The surface this binder covers is a spread of strands, largely nonpolar, edged by loops bearing aromatic rings and dotted with acidic side chains. It belongs to a pyridoxamine 5'-phosphate oxidase family protein from Mycobacterium, and an 81-residue minibinder meets it with four strands and nearby loops.

Target sequence: MAEDELAEFLAQGPAGAICVVDADGGLLALPAQVVDFSTGTIDVVVEGVNGDVAKHAHIEACVVTDTFTAYQDIRGAIMQGTVVWPPAADDVATLTVSRTLTFSFVDA

Starting binder: LLDSLEKYRLKPFKSPDGSYEYAAVVLFDKETGLASLVVAERDLSDPNSPSLNVHYKPAPASSFEEAVEKLKKFVEEIINR

Predicted structure:
Amino acid sequence: MAEDELAEFLAQGPAGAICVVDADGGLLALPAQVVDFSTGTIDVVVEGVNGDVAKHAHIEACVVTDTFTAYQDIRGAIMQGTVVWPPAADDVATLTVSRTLTFSFVDA
Amino acid sequence: LLDSLEKYRLKPFKSPDGSYEYAAVVLFDKETGLASLVVAERDLSDPNSPSLNVHYKPAPASSFEEAVEKLKKFVEEIINR
């Protein structure tokens, strides 16, 4: 997936999951959807976040997204980096991306 | 889009010796019959340098119940690889 194709994909607001290591050492995999992005960052809205914000920390995270389209047309991205967790009051987390893997399941 | 997907999260668990931790989620679109299977794996074998591994697999499913079963199988495949 080319760089401008990745931006077009992210602009569609693709759904997927965010995987985080909580500051207390717990592992989470939560439903998420891309709501914004810029160079080196993506913003995702996250389901199932506990609203108790006792502390926030920079933690390791990974966001996986794909298209939920026909089986042969799947495109997606796996983006690793760090996030401030838990997210603020709007349940939006910002991932600072350090590594991106893209894929396409088209017959080519 | 997220509100239209059916979702299931497996309870997180650790391996018996505490060397690995797992969490998993499936998202299923009943209109397309496509599931996203996502498994988070935390390698704790070096307590000074824990790492996060994420395993992803798209899968067709005829129902949400089948999508959940495929998530469970994917977790078992990862544990036993």
């Amino acid at each position: 997936m080319a760089e401008d194709e990745l931006a077009e994909f992210l602009a569609q607001g693709p759904a997927g999951a965010i995987c985080v290591v909580d500051a207390d050492g717990g592992l989470l995999a939560l439903p998420a959807q891309v709501v914004d992005f810029s160079t080196g960052t993506i913003d995702v809205v996250v389901e199932g976040v506990n609203g108790d914000v006792a502390k926030h920390a920079h933690i390791e995270a990974c966001v996986v997204t794909d298209t939920f389209t026909a089986y042969q047309d799947i495109r997606g991205a796996i983006m690793q980096g760090t996030v401030v967790w838990p997210p603020a009051a709007d349940d939006v987390a910002t991932l600072t991306v350090s590594r991106t893997l893209t894929f396409s399941f088209v017959d080519a | 889009l997220l509100d239209s997907l059916e979702k299931y999260r497996l309870k997180p668990f650790k391996s018996p010796d505490g060397s690995y931790e797992y969490a998993a989620v499936v998202l299923f679109d009943k209109e397309t019959g496509l599931a996203s299977l996502v498994v988070a794996e935390r390698d704790l074998s070096d307590p000074n340098s824990p790492s996060l591994n994420v395993h992803y697999k798209p899968a067709p499913a005829s129902s949400f119940e089948e999508a959940v079963e495929k998530l469970k199988k994917f977790v078992e495949e990862i544990i036993n690889r």

Every structure here, and every shift in binding, comes from computation and has not been checked by experiment. Replacements are always in the binder, and each variant is built on and compared with the reference, the best design so far.

What does L2P+A24I do to the starting design? Predicted binding is unchanged, so the reference stays. Binder L2 lies against target P31, A32, Q33 and E47, with a backbone hydrogen bond to Q33, whereas proline only grazes the surface. Binder L1 takes over most of those contacts, which may compensate. Position 24 hardly reaches target A29 with either side chain.

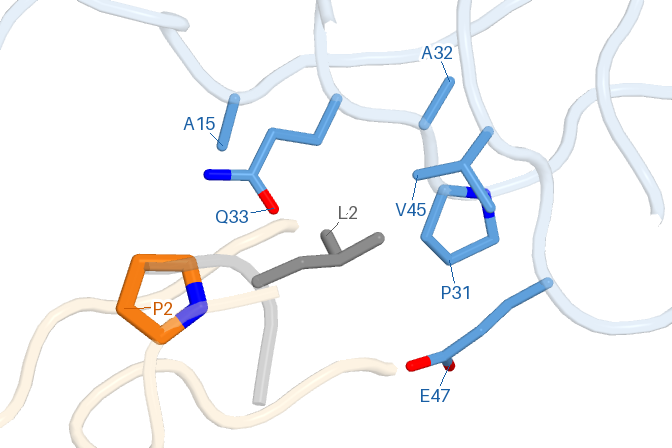
L2P near target P31, Q33 and E47, with the old side chain gray, the new one orange and target residues blue. In every panel, a dashed line is a polar contact in that particular model; some don't hold up in repeat predictions, and the text doesn't count them.

How does A23I+V38M+A40E fare? It comes out far behind in the prediction. In the reference, these small strand residues sit against target L27 and L28, A17, and C19 and L27, respectively. The variant cannot be placed reliably on the target. Crowding or a buried charge is a plausible cause, but neither can be singled out.

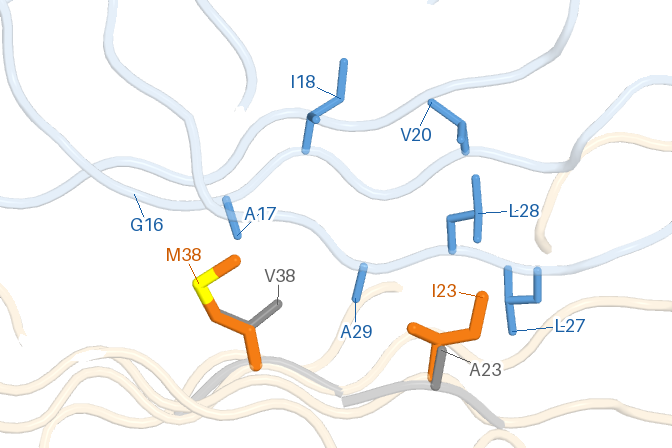
V38M and A23I laid onto the reference pose, near target A17, L27 and L28.

What about three arginines, L2R+L5R+A40R? They are expected to hurt. Binder R2 gives up the leucine's packing and backbone bond, while R40 still rests on target C19 and L27. Binder R5 leaves target F68 for a salt bridge with D66 and a hydrogen bond to the A15 backbone. The new polar contacts may not repay the lost nonpolar ones.

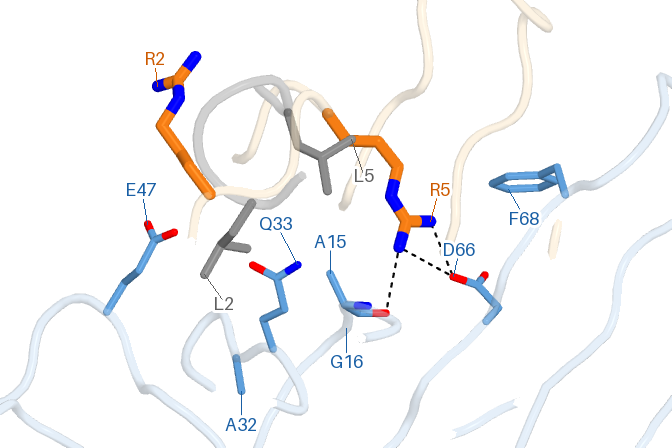
L2R and L5R with target A15, Q33, D66 and F68.

Does L27E+P60L make a difference? The prediction stays about level. Binder L27 touches target G16, P31 and F68; glutamate keeps only G16 but hydrogen-bonds to its backbone, perhaps an even trade. Leucine at binder position 60 meets target Y71 as proline does.

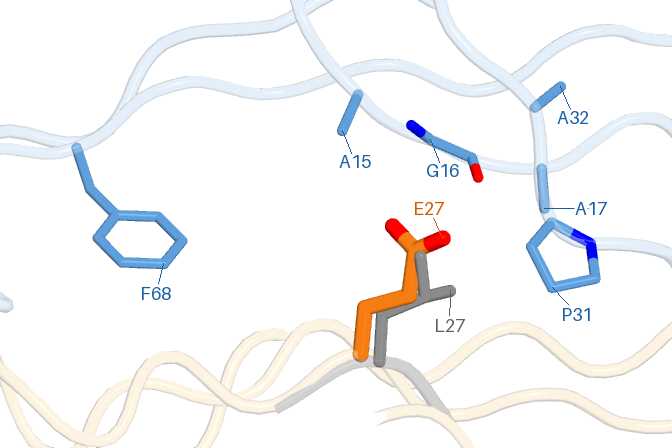
Binder L27E beside target G16, P31 and F68.

Where does L2K+S36V land? It roughly ties with the reference in the prediction. Lysine loses the leucine's contacts and merely brushes target Q33. Valine cannot make the serine's hydrogen bond to target D66, but lies against both D66 and F68, so packing may stand in for that bond.

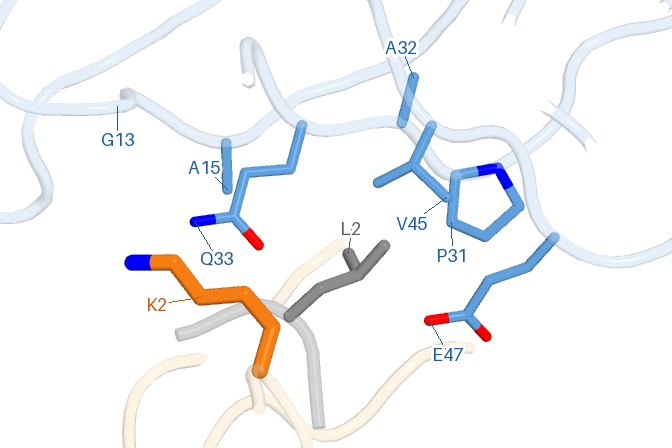
L2K near target P31, Q33 and E47.

What follows from A23M+D29P+L34F? Predicted binding hardly moves. Methionine keeps target L27 and L28 and adds A29, so binder position 23 can hold a longer, flexible side chain. Proline drops the aspartate's contact with target F68, while phenylalanine keeps target F68 and I74 and exchanges Y71 for Q72.

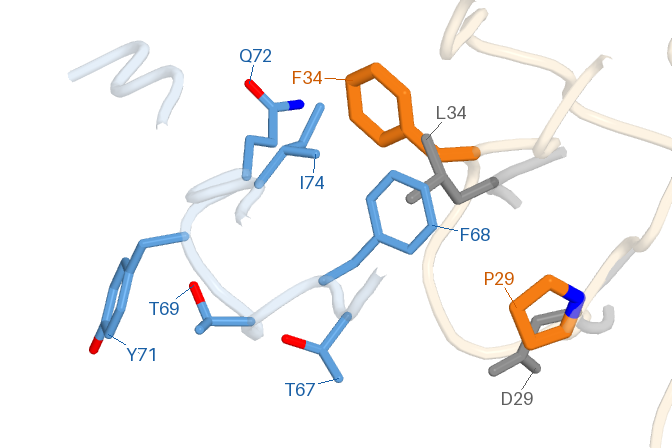
L34F and D29P with target F68, Y71, Q72 and I74.

How does the fourth strand take S51W+L52K? Predicted binding is sharply reduced, and no trustworthy pose emerges. In the reference, binder S51 skims target E60, and L52 nestles against E60 and A61. A lysine might seem suited to that glutamate, but losing leucine's nonpolar surface, adding a bulky tryptophan, or both may outweigh any attraction.

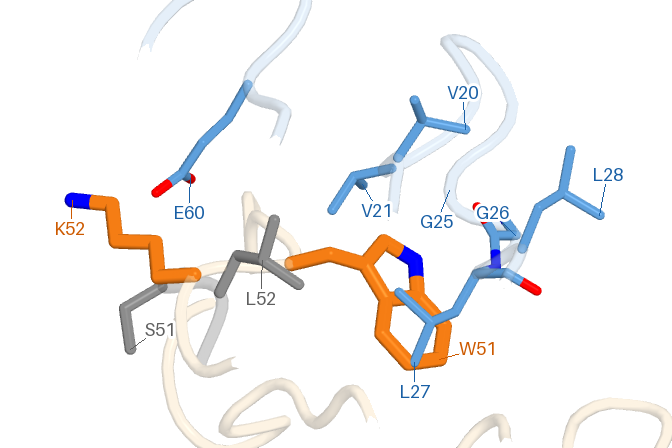
L52K and S51W laid onto the reference pose, near target V21, L27 and E60.

And L10I+P12A+E21Q? This variant comes out ahead in the prediction and becomes the reference. Binder A12 settles onto target L27, which the proline scarcely reaches. Binder Q21 keeps the glutamate's contact with that same leucine, and position 10 has no lasting contact either way. Closer packing and less charge beside a nonpolar residue could explain the gain, though no replacement is tested alone.

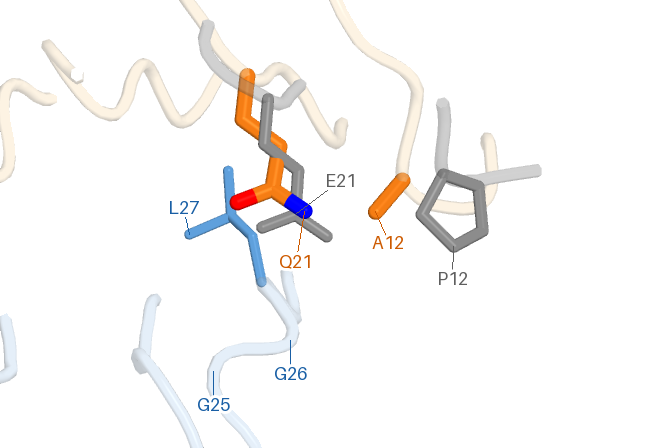
E21Q and P12A beside target G25, G26 and L27.

What happens with L5K+V25L? Predicted binding is improved, and both replacements carry forward. Binder K5 rests on target A15, which the leucine only grazes in the current reference. Binder position 25 shifts from target A29 and P31 to A17, L30 and P31, and binder L52 gains a backbone hydrogen bond to target Q80. Either replacement, or both, could be responsible.

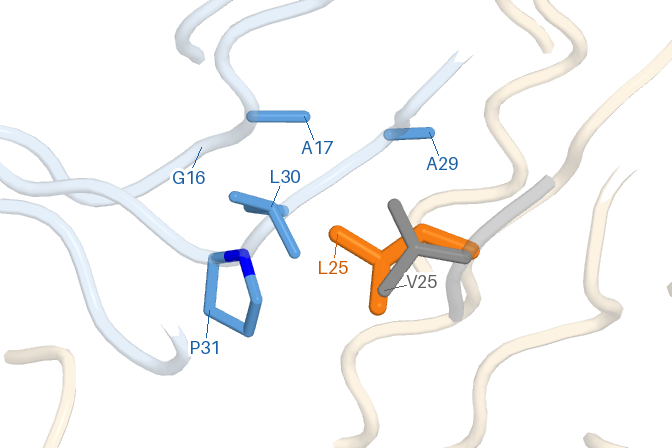
V25L among target A17, A29, L30 and P31.

Does L37Q+R42K+S51A shift the balance? Predicted binding is about the same, and the reference holds. Lysine keeps the arginine's contact with target V21 but loses its hydrogen bond to the G25 backbone, suggesting that bond is dispensable. Binder position 37 makes no steady contact, and 51 stays at the fringe of target E60.

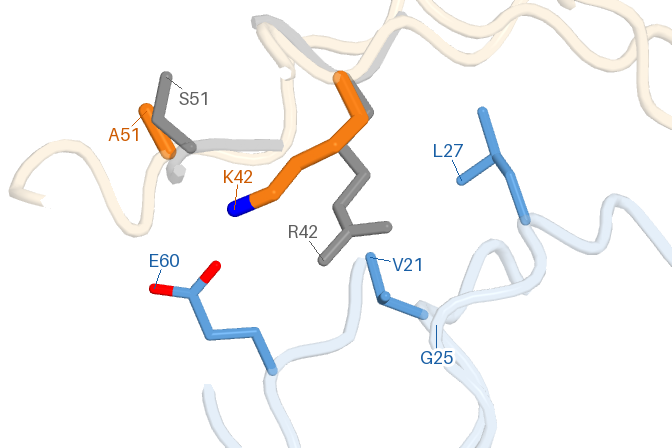
R42K and S51A with target V21, G25 and E60.

What comes of the larger side chains in A12L+T32L+P60Y? They are expected neither to help nor to hurt. They keep their respective target partners, L27, F68 and Y71, and binder L32 adds target T69. Elsewhere binder A23 gains contact while K5 and Q21 lose it, so the changes may cancel.

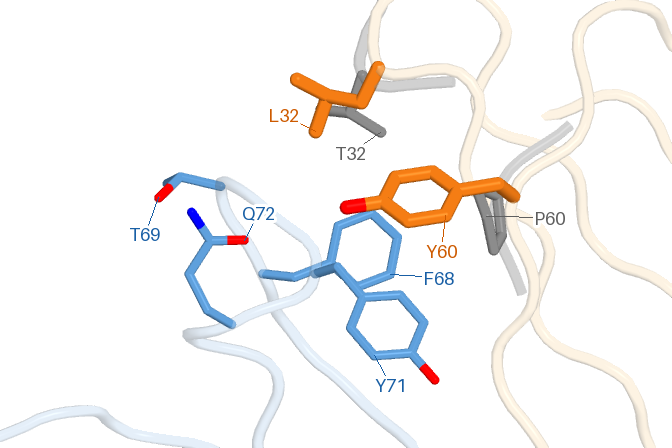
T32L and P60Y near target F68, T69 and Y71.

How does L1S+L25V+D43N compare? It is expected to help, and becomes the reference. The restored valine returns to target A29 and P31, and binder R9 gains packing against P31. Binder position 1 stays marginal and 43 has no steady contact, so the contacts explain little. The reversal does suggest that leucine at 25 is not essential to the earlier gain.

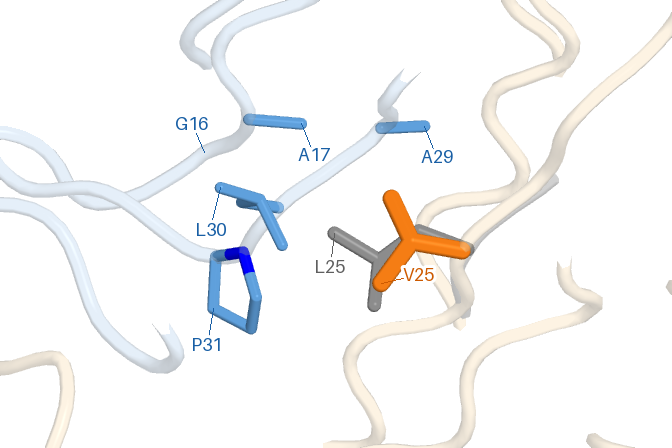
L25V among target A17, A29, L30 and P31.

What does R42K+L52V bring? Predicted binding is unchanged. Lysine again loses the bond to target G25. Valine gives up the leucine's packing and backbone bond with target E60, keeps A61 and reaches C19 and L27. Binder S51 now hydrogen-bonds to E60, possibly making up the difference.

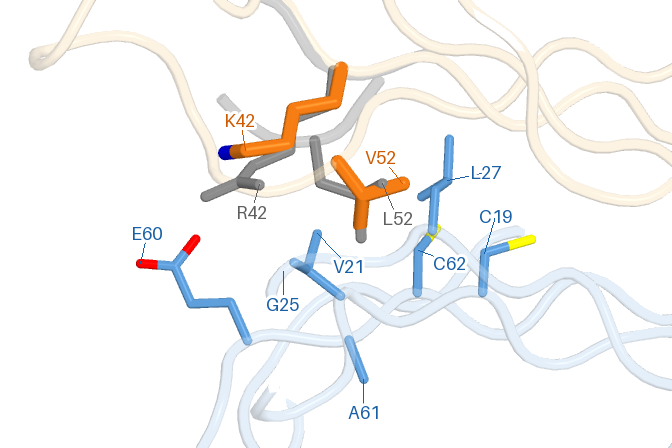
L52V and R42K with target C19, V21, L27 and E60.

And with a helix replacement added, R42K+L52V+E76Q? The prediction is again level with the reference. Binder position 76 has no stable contact before or after. Binder K42 retains only target V21, and V52 moves from target E60 and A61 to C19, V20 and L27, nonpolar company that suits valine.

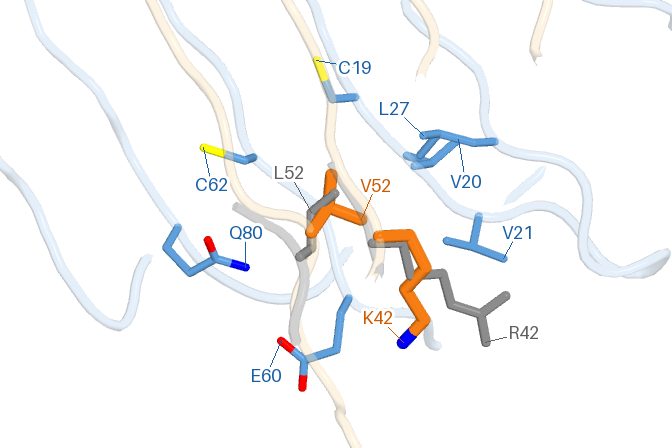
L52V and R42K near target C19, V20, V21 and L27.

Is R42K+L52V+R81Q any different? It too finishes about even in the prediction. Binder K42 and V52 make the same exchanges as in the previous variant. The binder's terminal residue engages the target as neither arginine nor glutamine, so its charge appears to matter little.

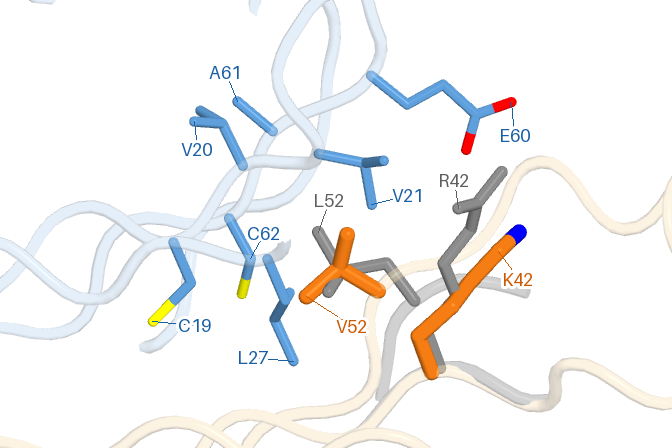
L52V and R42K beside target V20, V21, E60 and A61.

What is the effect of S1L+A24T+P58S? Predicted binding is reduced. Binder P58 sits among target Y71, I74 and F105, while serine barely reaches I74. Binder L1 gains packing on target Q33, and position 24 remains peripheral. Proline's ring suits aromatic neighbours, so its loss is the likeliest cause, though it is not isolated and binder R9, D29 and L34 also shed contacts.

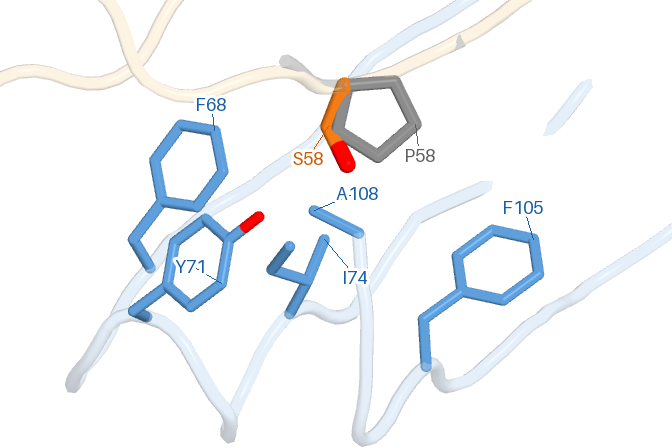
P58S with target Y71, I74 and F105.

What if side chains shrink, as in L52V+V54A+I78V? The prediction shows little change. Binder A54 keeps target C62 but loses C19 and V64. Binder V52 leaves target E60 and A61 for C19, L27 and a backbone bond to Q80, perhaps covering part of the gap. Binder position 78 makes no lasting contact in either form.

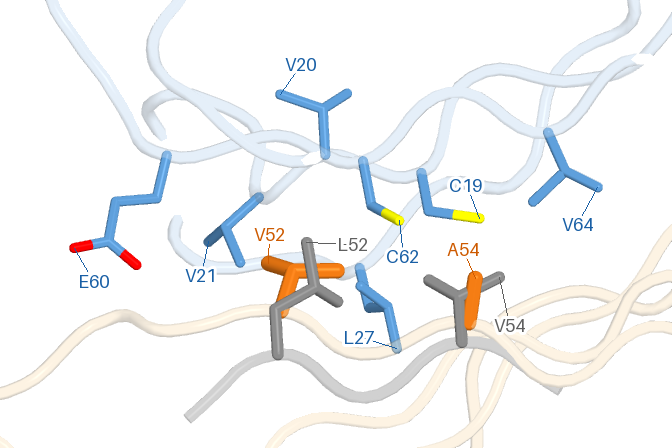
L52V and V54A near target C19, L27, C62 and V64.

How do the rings of S36H+R42Y fare? The variant falls behind in the prediction. Histidine preserves the serine's hydrogen bond to target D66 and adds packing on D66 and F68. Tyrosine keeps target V21 and gains L27 but loses the G25 bond, which the lysine variants lose without evident cost. Binder R9 and T32 also lose contacts, so the rings may fit awkwardly, but the cause is unclear.

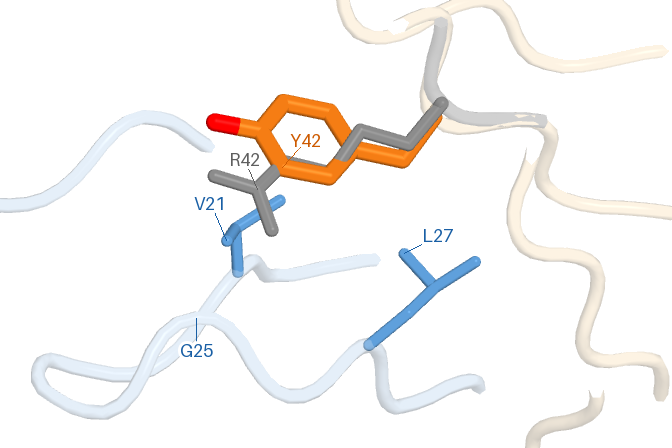
R42Y beside target V21, G25 and L27.

The best design overall carries L1S+L5K+L10I+P12A+E21Q+D43N. It comes out far ahead of the start in the prediction, with a confidently modelled interface.

Final binder: SLDSKEKYRIKAFKSPDGSYQYAAVVLFDKETGLASLVVAERNLSDPNSPSLNVHYKPAPASSFEEAVEKLKKFVEEIINR

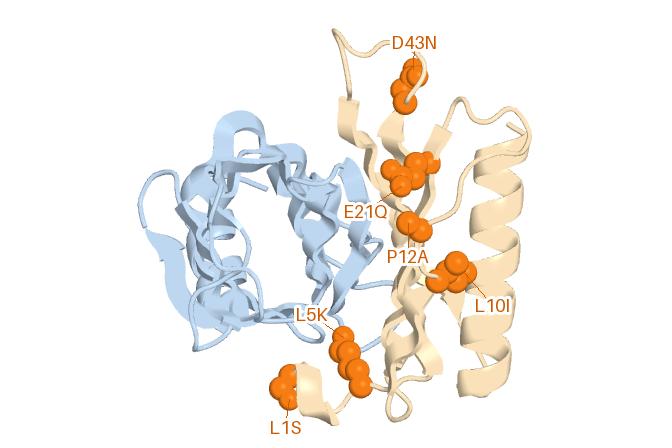
The final complex, with the target pale blue, the binder pale orange and side chains that differ from the start as orange spheres.

So what does this target want? The predictions favor a compact, nonpolar centre on the binder's strands: A23, V25, V38, A40 and V54 over target A17, C19, L27, A29, P31 and C62. They favor an aliphatic residue at binder position 52, leucine or valine, and nonpolar side chains such as L34 and P58 against the target's aromatic loops. Among polar contacts, binder S36 and Y56 hydrogen-bond to target D66, binder K7 pairs with target E47, and binder R9 bonds to the target's A29 backbone, though only S36 is varied.

The predicted gains come with modest changes at the rim, always made in groups: binder A12 and neutral Q21 beside target L27, and binder S1 and K5 near target A15. The combinations to avoid are those that bring bulk and charge together into the centre or into binder positions 51 and 52, put arginines at 2, 5 and 40, place rings at both 36 and 42, or give up the proline at 58 for a small polar residue.